The target is dynein light chain: MACREPQPCFVPIASKPPPCCPEACIKSSDMSPDMQRDAIALGIQAMYLYSLERDVAAYMKKEFDKKYCPTWHCAVGRNFSSYITHESSRFIYFYLGPTAFVLYKCG

The starting antibody Fv, numbered sequentially along its heavy (H:) and light (L:) chains, is: VH: QVQLVESGGGVVQPGRSLRLSCAASGFTISDNDMHWVRQAPGKGLEWVAVIRSDRDLKYSVDSVKGRFTISRDNSKNTLFLQMNSLRAEDTAVYYCAKHGEDSLFPTAMDVWGQGTTVTVSS VL: QSVLTQPPSVSAAPGQKVTISCSGSSSSFAYLYASWYQQLPGTAPKLLIYDNDKRASGIPDRFSGSKSGTSTTLGITGLQTGDEADYYCGTLDASKKELVFGGGTKLTVL

The two are predicted to dock like this:
């Protein structure tokens, strides 16, 4: 299955999260509600378990590979833009506080 | 099938050391997060330490930091807990436990051993 | 000051339903996953529920889990005398990179 063309994921945000939830805000996703919840909960857990954003991204990718099959990719940070082709129903872009997460499957 | 067997418990004086072992069978210990959990007599469960499959990162509860070290020998498929400077409050049954493969979070321990008893008394 | 608070005991007759609550003191618990364990007298704990509401392998469907906000609940229907045990909830205390358990709830089946 080839990755599908996503909508653009450019978010020039260097500020506080939107008010849509206490610490998390989904900017764009085509995931099921259950998968979105897993991504956000795992992101929160990873942020508490690791201090480096690189380690947070690695943890996110590895755990999604285990649960939802390879191959997942994850970017974590601030003030970045992305344009990504991904598999259908396998993309999420969200914030936890000022930190952006892009998690998607393409392999 | 999947099984964990603890050993190495005993009665020791405060300030002494013990090393607990947990032999694993039916799965590869290095592929899994592995935990020690203890239970003092008549009390609830207390998590002690984890060694993560991710680069053997180690975390432990504050009360044992600097005294207890979790480790494993992958060639023997065995988990260890080195307990130094033992105190009376370390008296407990010590269980080893395996993180469940179906869970995204390190708090789901799906296989437990039967425990080994450590008693610290003068 | 417990991270997770459970009632110390609950009781009900055989065949009835009980729920056991587990409340997190931190708002971060709303975004974390909870697990539930059964400890029969003189035995090791056994995983019942993981990821808030998923049954572990071999656990009958009379055991259920749910989570809303900072509270999680274990439900047991069709109570049997063999369900008499201590029950623990567990989660991550992310502020300390520690796993934590609730204080436990003793279920008595009368």
């Amino acid at each position: 299955m080839a990755c599908r063309e996503p909508q653009p994921c450019f978010v020039p945000i260097a500020s506080k999260p939107p008010p849509c939830c206490p610490e998390a805000c989904i900017k764009s996703s085509d995931m099921s509600p259950d998968m979105q919840r897993d991504a956000i909960a795992l992101g929160i857990q990873a942020m508490y378990l690791y201090s480096l954003e690189r380690d947070v991204a690695a943890y996110m990718k590895k755990e999604f590979d285990k649960k939802y099959c390879p191959t997942w990719h994850c970017a974590v940070g601030r003030n970045f833009s992305s344009y990504i082709t991904h598999e259908s129903s396998r993309f999420i872009y969200f914030y936890l506080g000022p930190t952006a997460f892009v998690l998607y499957k393409c392999g | 099938q999947v099984q964990l067997v603890e050993s190495g418990g005993g009665v020791v004086q405060p300030g002494r050391s013990l090393r607990l072992s947990c032999a694993a069978s039916g799965f590869t210990i290095s592929d899994n997060d592995m935990h020690w959990v203890r239970q003092a007599p008549g009390k609830g469960l207390e998590w002690v330490a984890v060694i993560r499959s991710d680069r053997d990162l180690k975390y432990s509860v504050d009360s044992v930091k600097g005294r207890f070290t979790i480790s494993r020998d992958n060639s023997k498929n065995t988990l260890f807990l080195q307990m130094n400077s033992l105190r009376a409050e370390d008296t407990a049954v010590y269980y080893c436990a395996k993180h469940g493969e179906d869970s995204l979070f390190p708090t789901a321990m799906d296989v437990w051993g039967q425990g080994t008893t450590v008693t610290v008394s003068s | 000051q417990s991270v997770l608070t459970q009632p110390p005991s609950v009781s009900a007759a055989p065949g009835q339903k009980v729920t056991i609550s587990c409340s997190g003191s931190s708002s971060s618990f709303a975004y974390l996953y909870a697990s539930w364990y059964q400890q029969l007298p003189g035995t090791a704990p056994k995983l019942l529920i993981y990821d808030n509401d998923k049954r572990a392998s071999g656990i009958p469907d009379r055991f259920s889990g749910s989570k809303s906000g900072t509270s999680t609940t274990l439900g047991i229907t069709g109570l049997q005398t063999g369900d008499e045990a201590d029950y623990y909830c567990g989660t991550l205390d992310a502020s300390k990179k520690e796993l934590v358990f609730g204080g436990g709830t003793k279920l008595t089946v009368l």

Every structure and outcome described here comes from prediction, and none has been measured.

## Trial 1: L:Leu92 to lysine

The edit L:L92K, in CDR-L3, scores about level with the starting design. Neither version settles into a reliable position on the target, so there are no contacts to interpret. The starting design remains the running best.

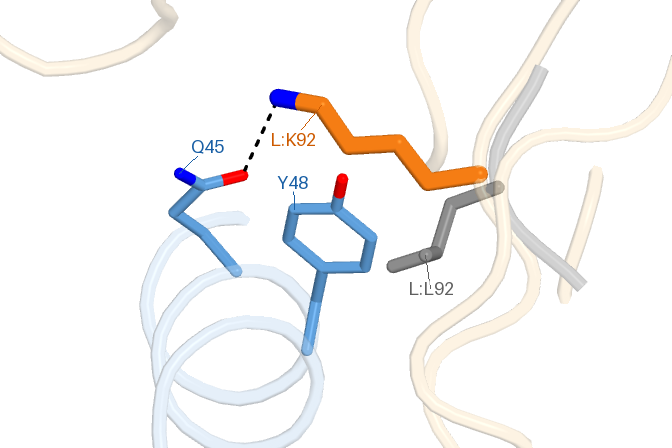
L:L92K is shown near target Gln45 and Tyr48 (blue), with the old side chain (gray) overlaid on the pose of the new one (orange). Dashes in these pictures mark polar contacts in a single prediction; the text counts only contacts that most of the models share.

## Trial 2: L:Tyr31 to phenylalanine

In CDR-L1, L:Y31F is predicted to be tolerated, without improving on the running best. The ring, now lacking its hydroxyl, rests against target Cys21 and Ile44. This nonpolar contact brings no clear gain, and the edit is not kept.

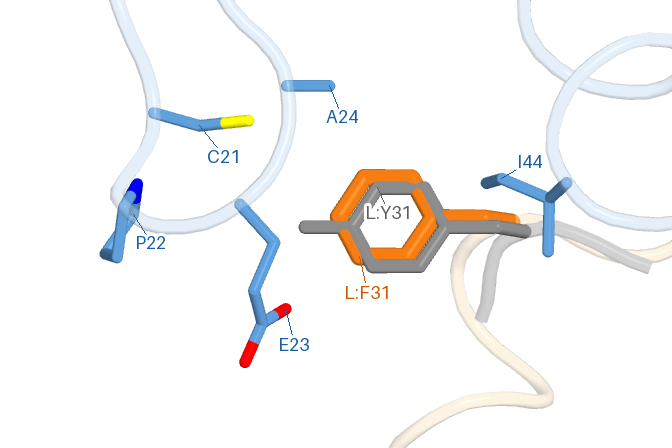
L:Y31F is shown with target Cys21, Ala24 and Ile44.

## Trial 3: L:Leu92 to threonine

L:L92T scores below the running best and is dropped. Threonine is shorter and more polar than leucine, but the binder's placement is uncertain with either, so no contact explains the loss.

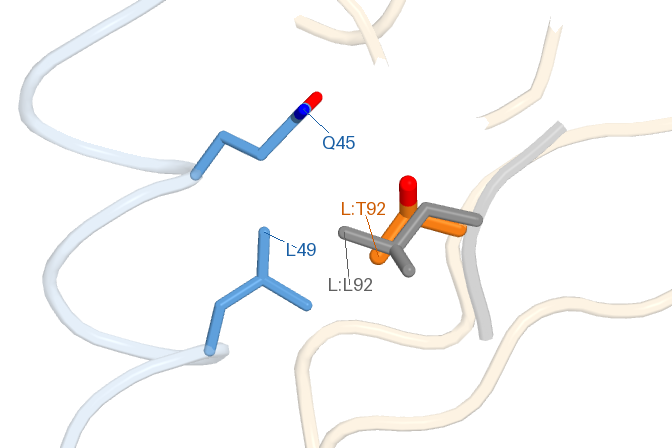
L:L92T appears near target Gln45 and Leu49.

## Trial 4: H:Leu104 to arginine

The CDR-H3 edit H:L104R is predicted to be neutral. The arginine forms a salt bridge with target Glu63 but also lies near the positive charge of target Lys67. Attraction and repulsion may roughly cancel, and leucine stays.

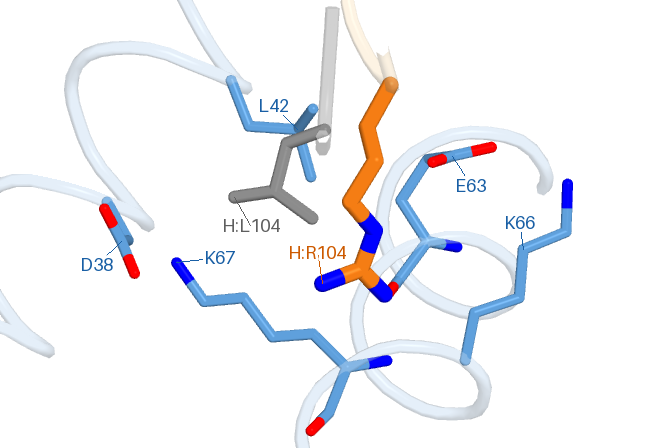
H:L104R is shown with target Leu42, Glu63 and Lys67.

## Trial 5: H:Leu104 to methionine

H:L104M scores above the running best. Where the leucine version had no dependable pose, methionine nestles among target Asp38, Leu42, Glu63, Phe64 and Lys67. This site combines hydrophobic residues with charges of both signs, so a flexible, unbranched, neutral side chain plausibly fits it without the repulsion that arginine meets. The edit is carried forward.

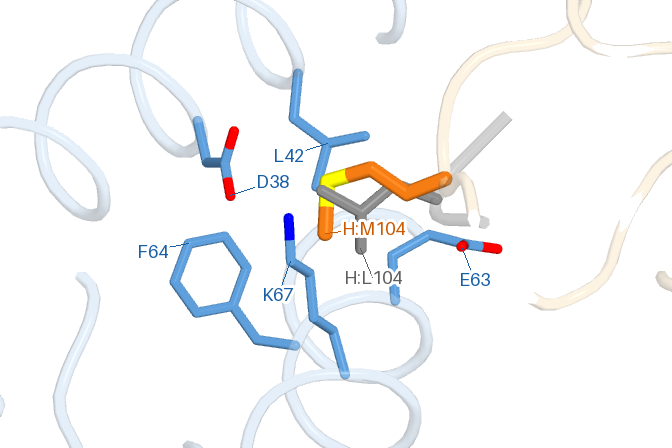
H:L104M sits among target Asp38, Leu42, Glu63, Phe64 and Lys67.

## Trial 6: L:Tyr31 to asparagine

L:Y31N is predicted to be tolerated, with no advantage. Tyrosine touches target Ala24 and Ile44, while the smaller asparagine keeps only Ile44. The aromatic ring and its reach to Ala24 therefore seem dispensable. The running best is unchanged.

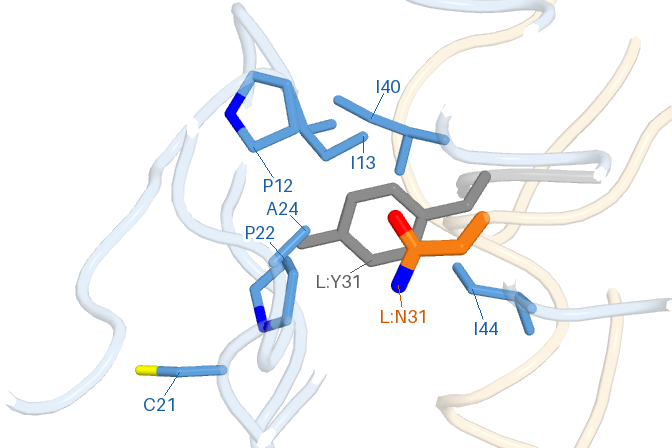
L:Y31N appears with target Ala24, Ile40 and Ile44.

## Trial 7: L:Tyr31 to leucine

L:Y31L is predicted to be advantageous. Like asparagine, leucine gives up target Ala24 and keeps target Ile44, so the identity of its partners does not explain the gain. An aliphatic side chain may fit against isoleucine better than an aromatic ring or a polar amide does. L:Leu31 joins H:Met104 in the running best.

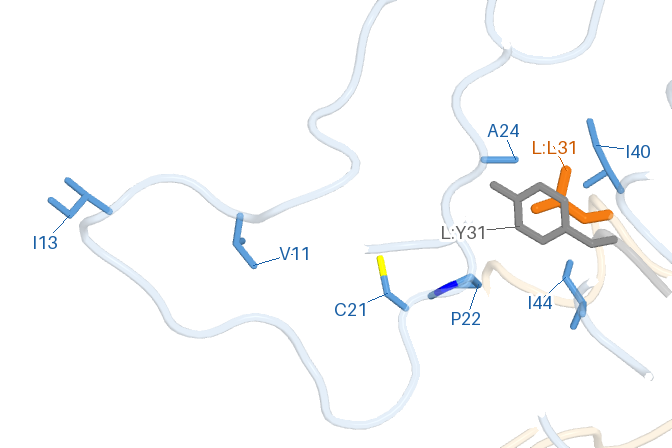
L:Y31L is shown beside target Ala24, Ile40 and Ile44.

## Trial 8: H:Arg52 to glutamine

In CDR-H2, H:R52Q scores below the running best. Arginine grazes target Leu49, Tyr50 and Tyr59, whereas glutamine just reaches Leu49. Elsewhere, H:Phe105 gains contact with target Asp38 and L:Asp51 forms a salt bridge with target Lys67, but these do not rescue the design. Arginine's length or charge may matter more than its light contacts suggest, and it is retained.

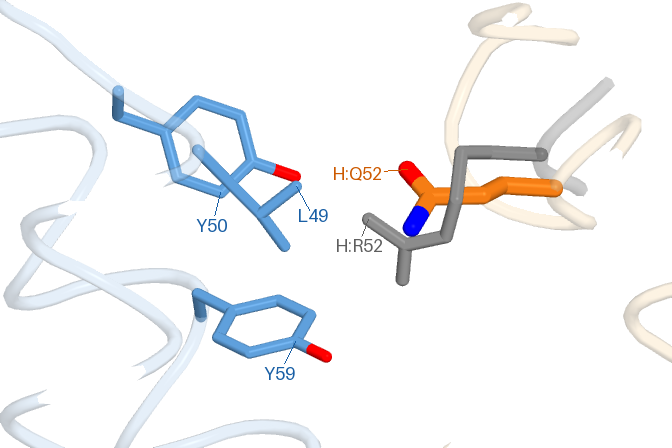
H:R52Q is drawn with target Leu49, Tyr50 and Tyr59.

## Trial 9: L:Leu31 to aspartate

L:L31D is predicted to be damaging. Aspartate still touches target Ile44, but the binder shifts. H:Tyr59 leaves target Leu49, L:Leu32 leaves target Ile44, and L:Tyr33 loses its hydrogen bond to the backbone of target Asp38.

In the new pose, H:Ser53 hydrogen-bonds to target Lys66 and H:Asp54 pairs with target Lys62, although the positive H:Arg55 also approaches that lysine. A likely cause of the shift is the cost of holding a carboxylate against a hydrophobic surface. Leucine stays.

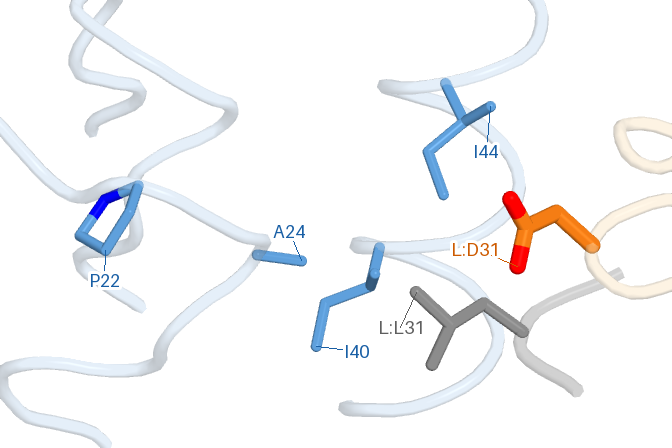
L:L31D appears near target Ile40 and Ile44.

## Trial 10: L:Ala94 to tryptophan

The CDR-L3 edit L:A94W scores below the running best and is discarded. Alanine lies against target Tyr48, while tryptophan contacts target Ile44 instead. L:Leu32 loses its own contact with that isoleucine, and L:Leu31 picks up target Glu23. The bulky indole appears to displace a neighbor from surface that was already covered.

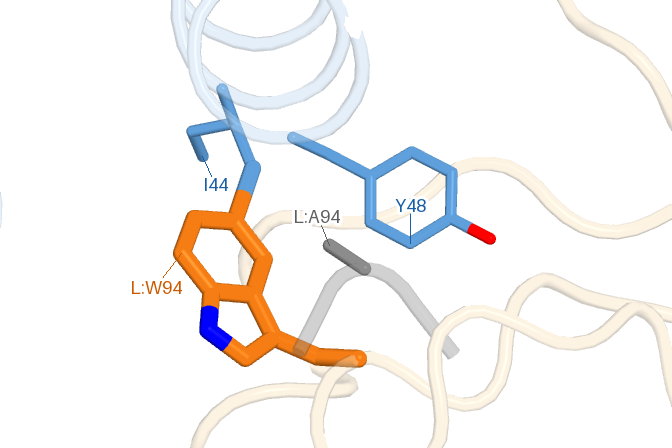
L:A94W is shown with target Ile44 and Tyr48.

## Trial 11: H:Arg55 to threonine

H:R55T, in CDR-H2, is predicted to be damaging. Arginine makes a salt bridge with target Asp55, while the short, neutral threonine only brushes target Tyr50. H:Phe105 gains contact with target Asp38, but L:Asp51 also brings a like charge near that aspartate. The lost salt bridge is the simplest explanation, and arginine is kept.

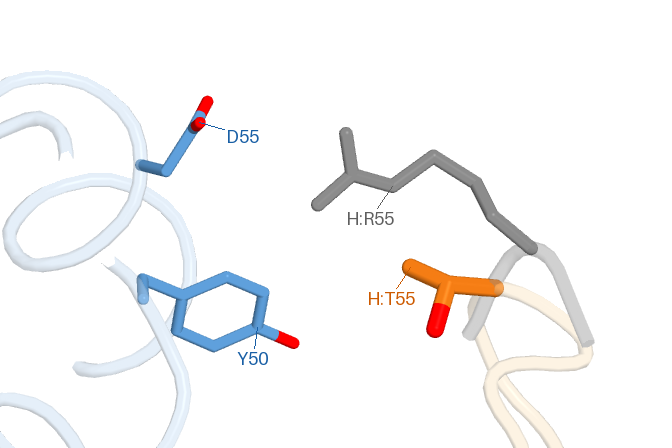
H:R55T is drawn beside target Tyr50 and Asp55.

## Trial 12: H:Phe105 to lysine

In CDR-H3, H:F105K scores far below the running best. Phenylalanine covers Ala41 and Leu42 on a target helix, and with lysine the binder can no longer be placed reliably. The ring probably serves as a hydrophobic anchor that a charged side chain cannot replace. The edit is rejected.

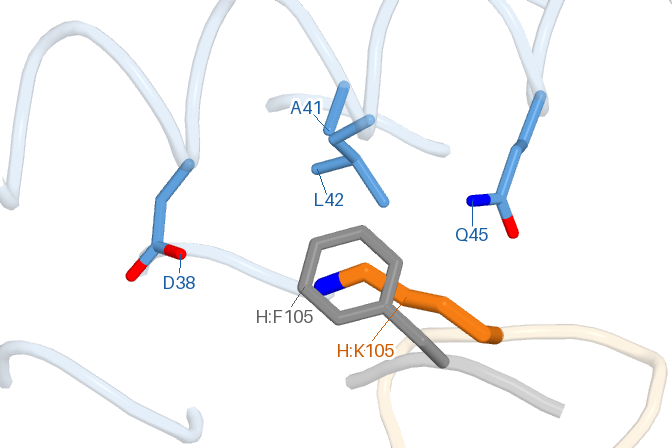
H:F105K appears with target Asp38, Ala41, Leu42 and Gln45.

## Trial 13: H:Met104 to proline

H:M104P is predicted to be severely damaging. Proline keeps target Leu42 and Glu63 but loses Asp38, Phe64 and Lys67, and L:Lys54 now lies near the like charge of target Lys67. New backbone hydrogen bonds to target Gln45 and Tyr59 do not compensate, nor does a contact between H:Asp54 and target Tyr50. Proline seems too short to fill the site and may also constrain the loop. Methionine remains.

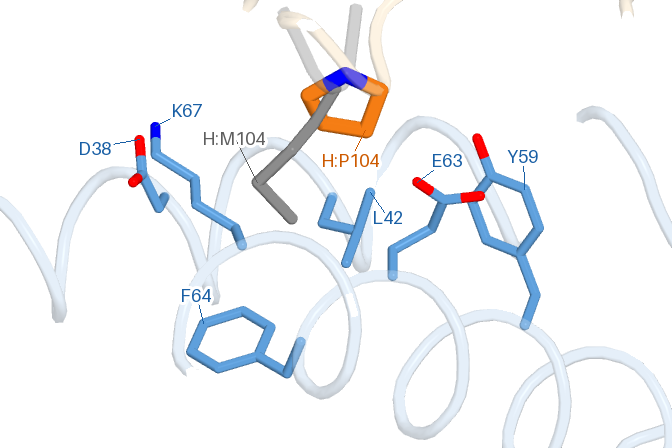
H:M104P is shown among target Leu42, Tyr59, Glu63, Phe64 and Lys67.

## Trial 14: H:Pro106 to isoleucine

H:P106I, also in CDR-H3, scores far above the running best. Both residues lie against target Gln45, but isoleucine adds a backbone hydrogen bond to it. The backbone of H:Met104 now bonds to the same glutamine, and H:Asp54 meets target Tyr50. Replacing proline frees an amide NH and relaxes the backbone, which may let the loop settle around the glutamine while the methionine stays seated. The edit is carried forward.

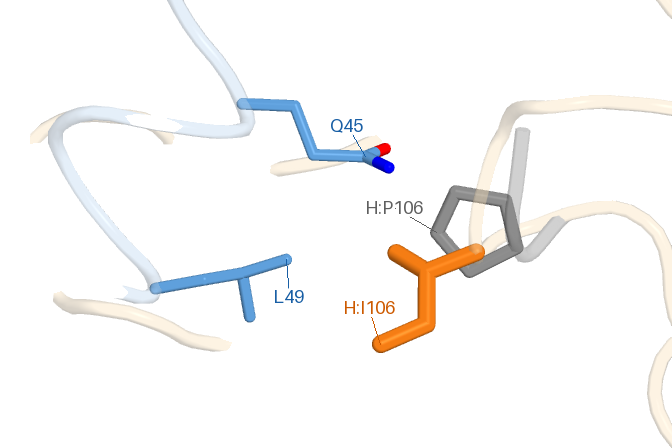
H:P106I is drawn with target Gln45 and Leu49.

## Trial 15: L:Ser28 to aspartate

The CDR-L1 edit L:S28D scores about the same as the running best. Serine and aspartate both only skim target Glu23, presumably too loosely for the added negative charge to matter. Serine stays.

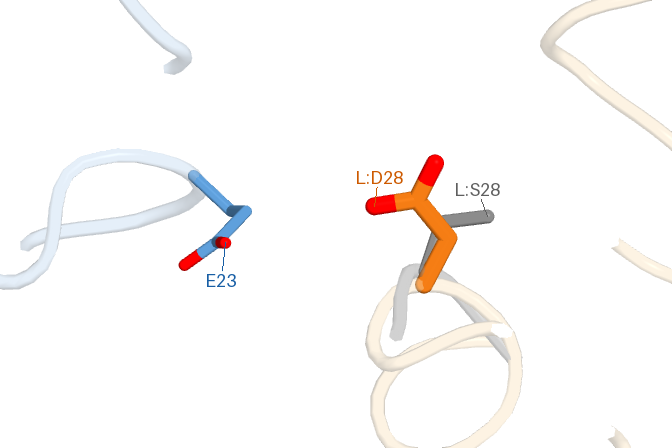
L:S28D appears near target Glu23.

## Trial 16: L:Lys97 to arginine

In CDR-L3, L:K97R is predicted to be tolerated but no better. Arginine preserves lysine's packing against target Tyr48 and adds a hydrogen bond to its backbone. That bond may do little more than replace one to water, and the edit is not adopted.

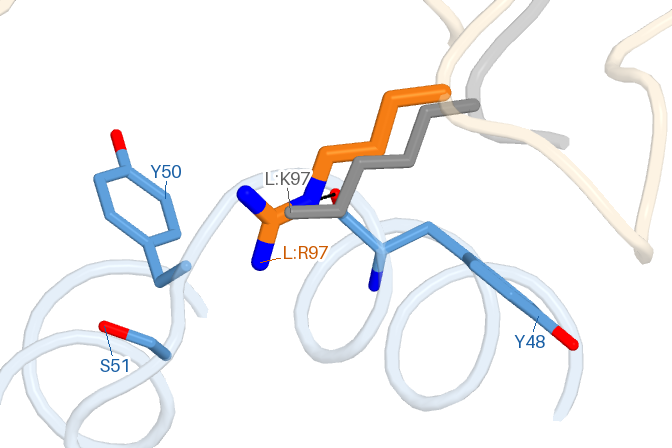
L:K97R is shown with target Tyr48, Tyr50 and Ser51.

## What the predictions favor

The overall best design carries H:L104M, H:P106I and L:Y31L. It scores far above the start and has a confidently predicted interface.

Its sequence is: VH: QVQLVESGGGVVQPGRSLRLSCAASGFTISDNDMHWVRQAPGKGLEWVAVIRSDRDLKYSVDSVKGRFTISRDNSKNTLFLQMNSLRAEDTAVYYCAKHGEDSMFITAMDVWGQGTTVTVSS VL: QSVLTQPPSVSAAPGQKVTISCSGSSSSFALLYASWYQQLPGTAPKLLIYDNDKRASGIPDRFSGSKSGTSTTLGITGLQTGDEADYYCGTLDASKKELVFGGGTKLTVL

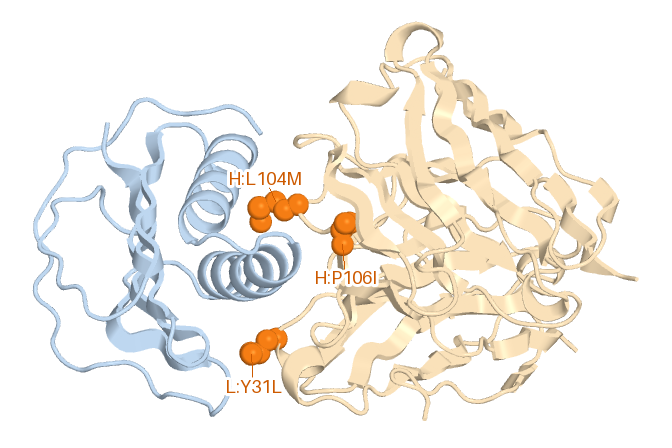
The whole complex shows the target in pale blue and the binder in pale orange, with the edited side chains as orange spheres.

The predictions favor a CDR-H3 that lays nonpolar side chains against the target's helices. Long, neutral H:Met104 reaches target Leu42 and Phe64 among charged neighbors, and aromatic H:Phe105 covers target Ala41 and Leu42. With H:Ile106 in place of proline, the loop's backbone hydrogen-bonds to target Gln45.

In the binder's light chain, the preference is for aliphatic L:Leu31 against target Ile40 and Ile44, and for small L:Ala94 at target Tyr48, which lysine or arginine at L:97 also contacts. L:Leu92 rests on target Gln45. L:Leu32 touches target Ile44 and L:Tyr33 hydrogen-bonds to target Asp38, although no trial edits either.

In CDR-H2, long, basic side chains are favored. H:Arg52 contacts target Leu49 and hydrogen-bonds to target Tyr50, while H:Arg55 pairs with target Asp55.

The predictions argue against charges facing the hydrophobic patches at H:105 and L:31, proline at H:104 or H:106, bulk at L:94, threonine at L:92, and shorter, neutral replacements for the CDR-H2 arginines. Extra hydrogen bonds or salt bridges are not expected to help when they come at the expense of the central hydrophobic packing.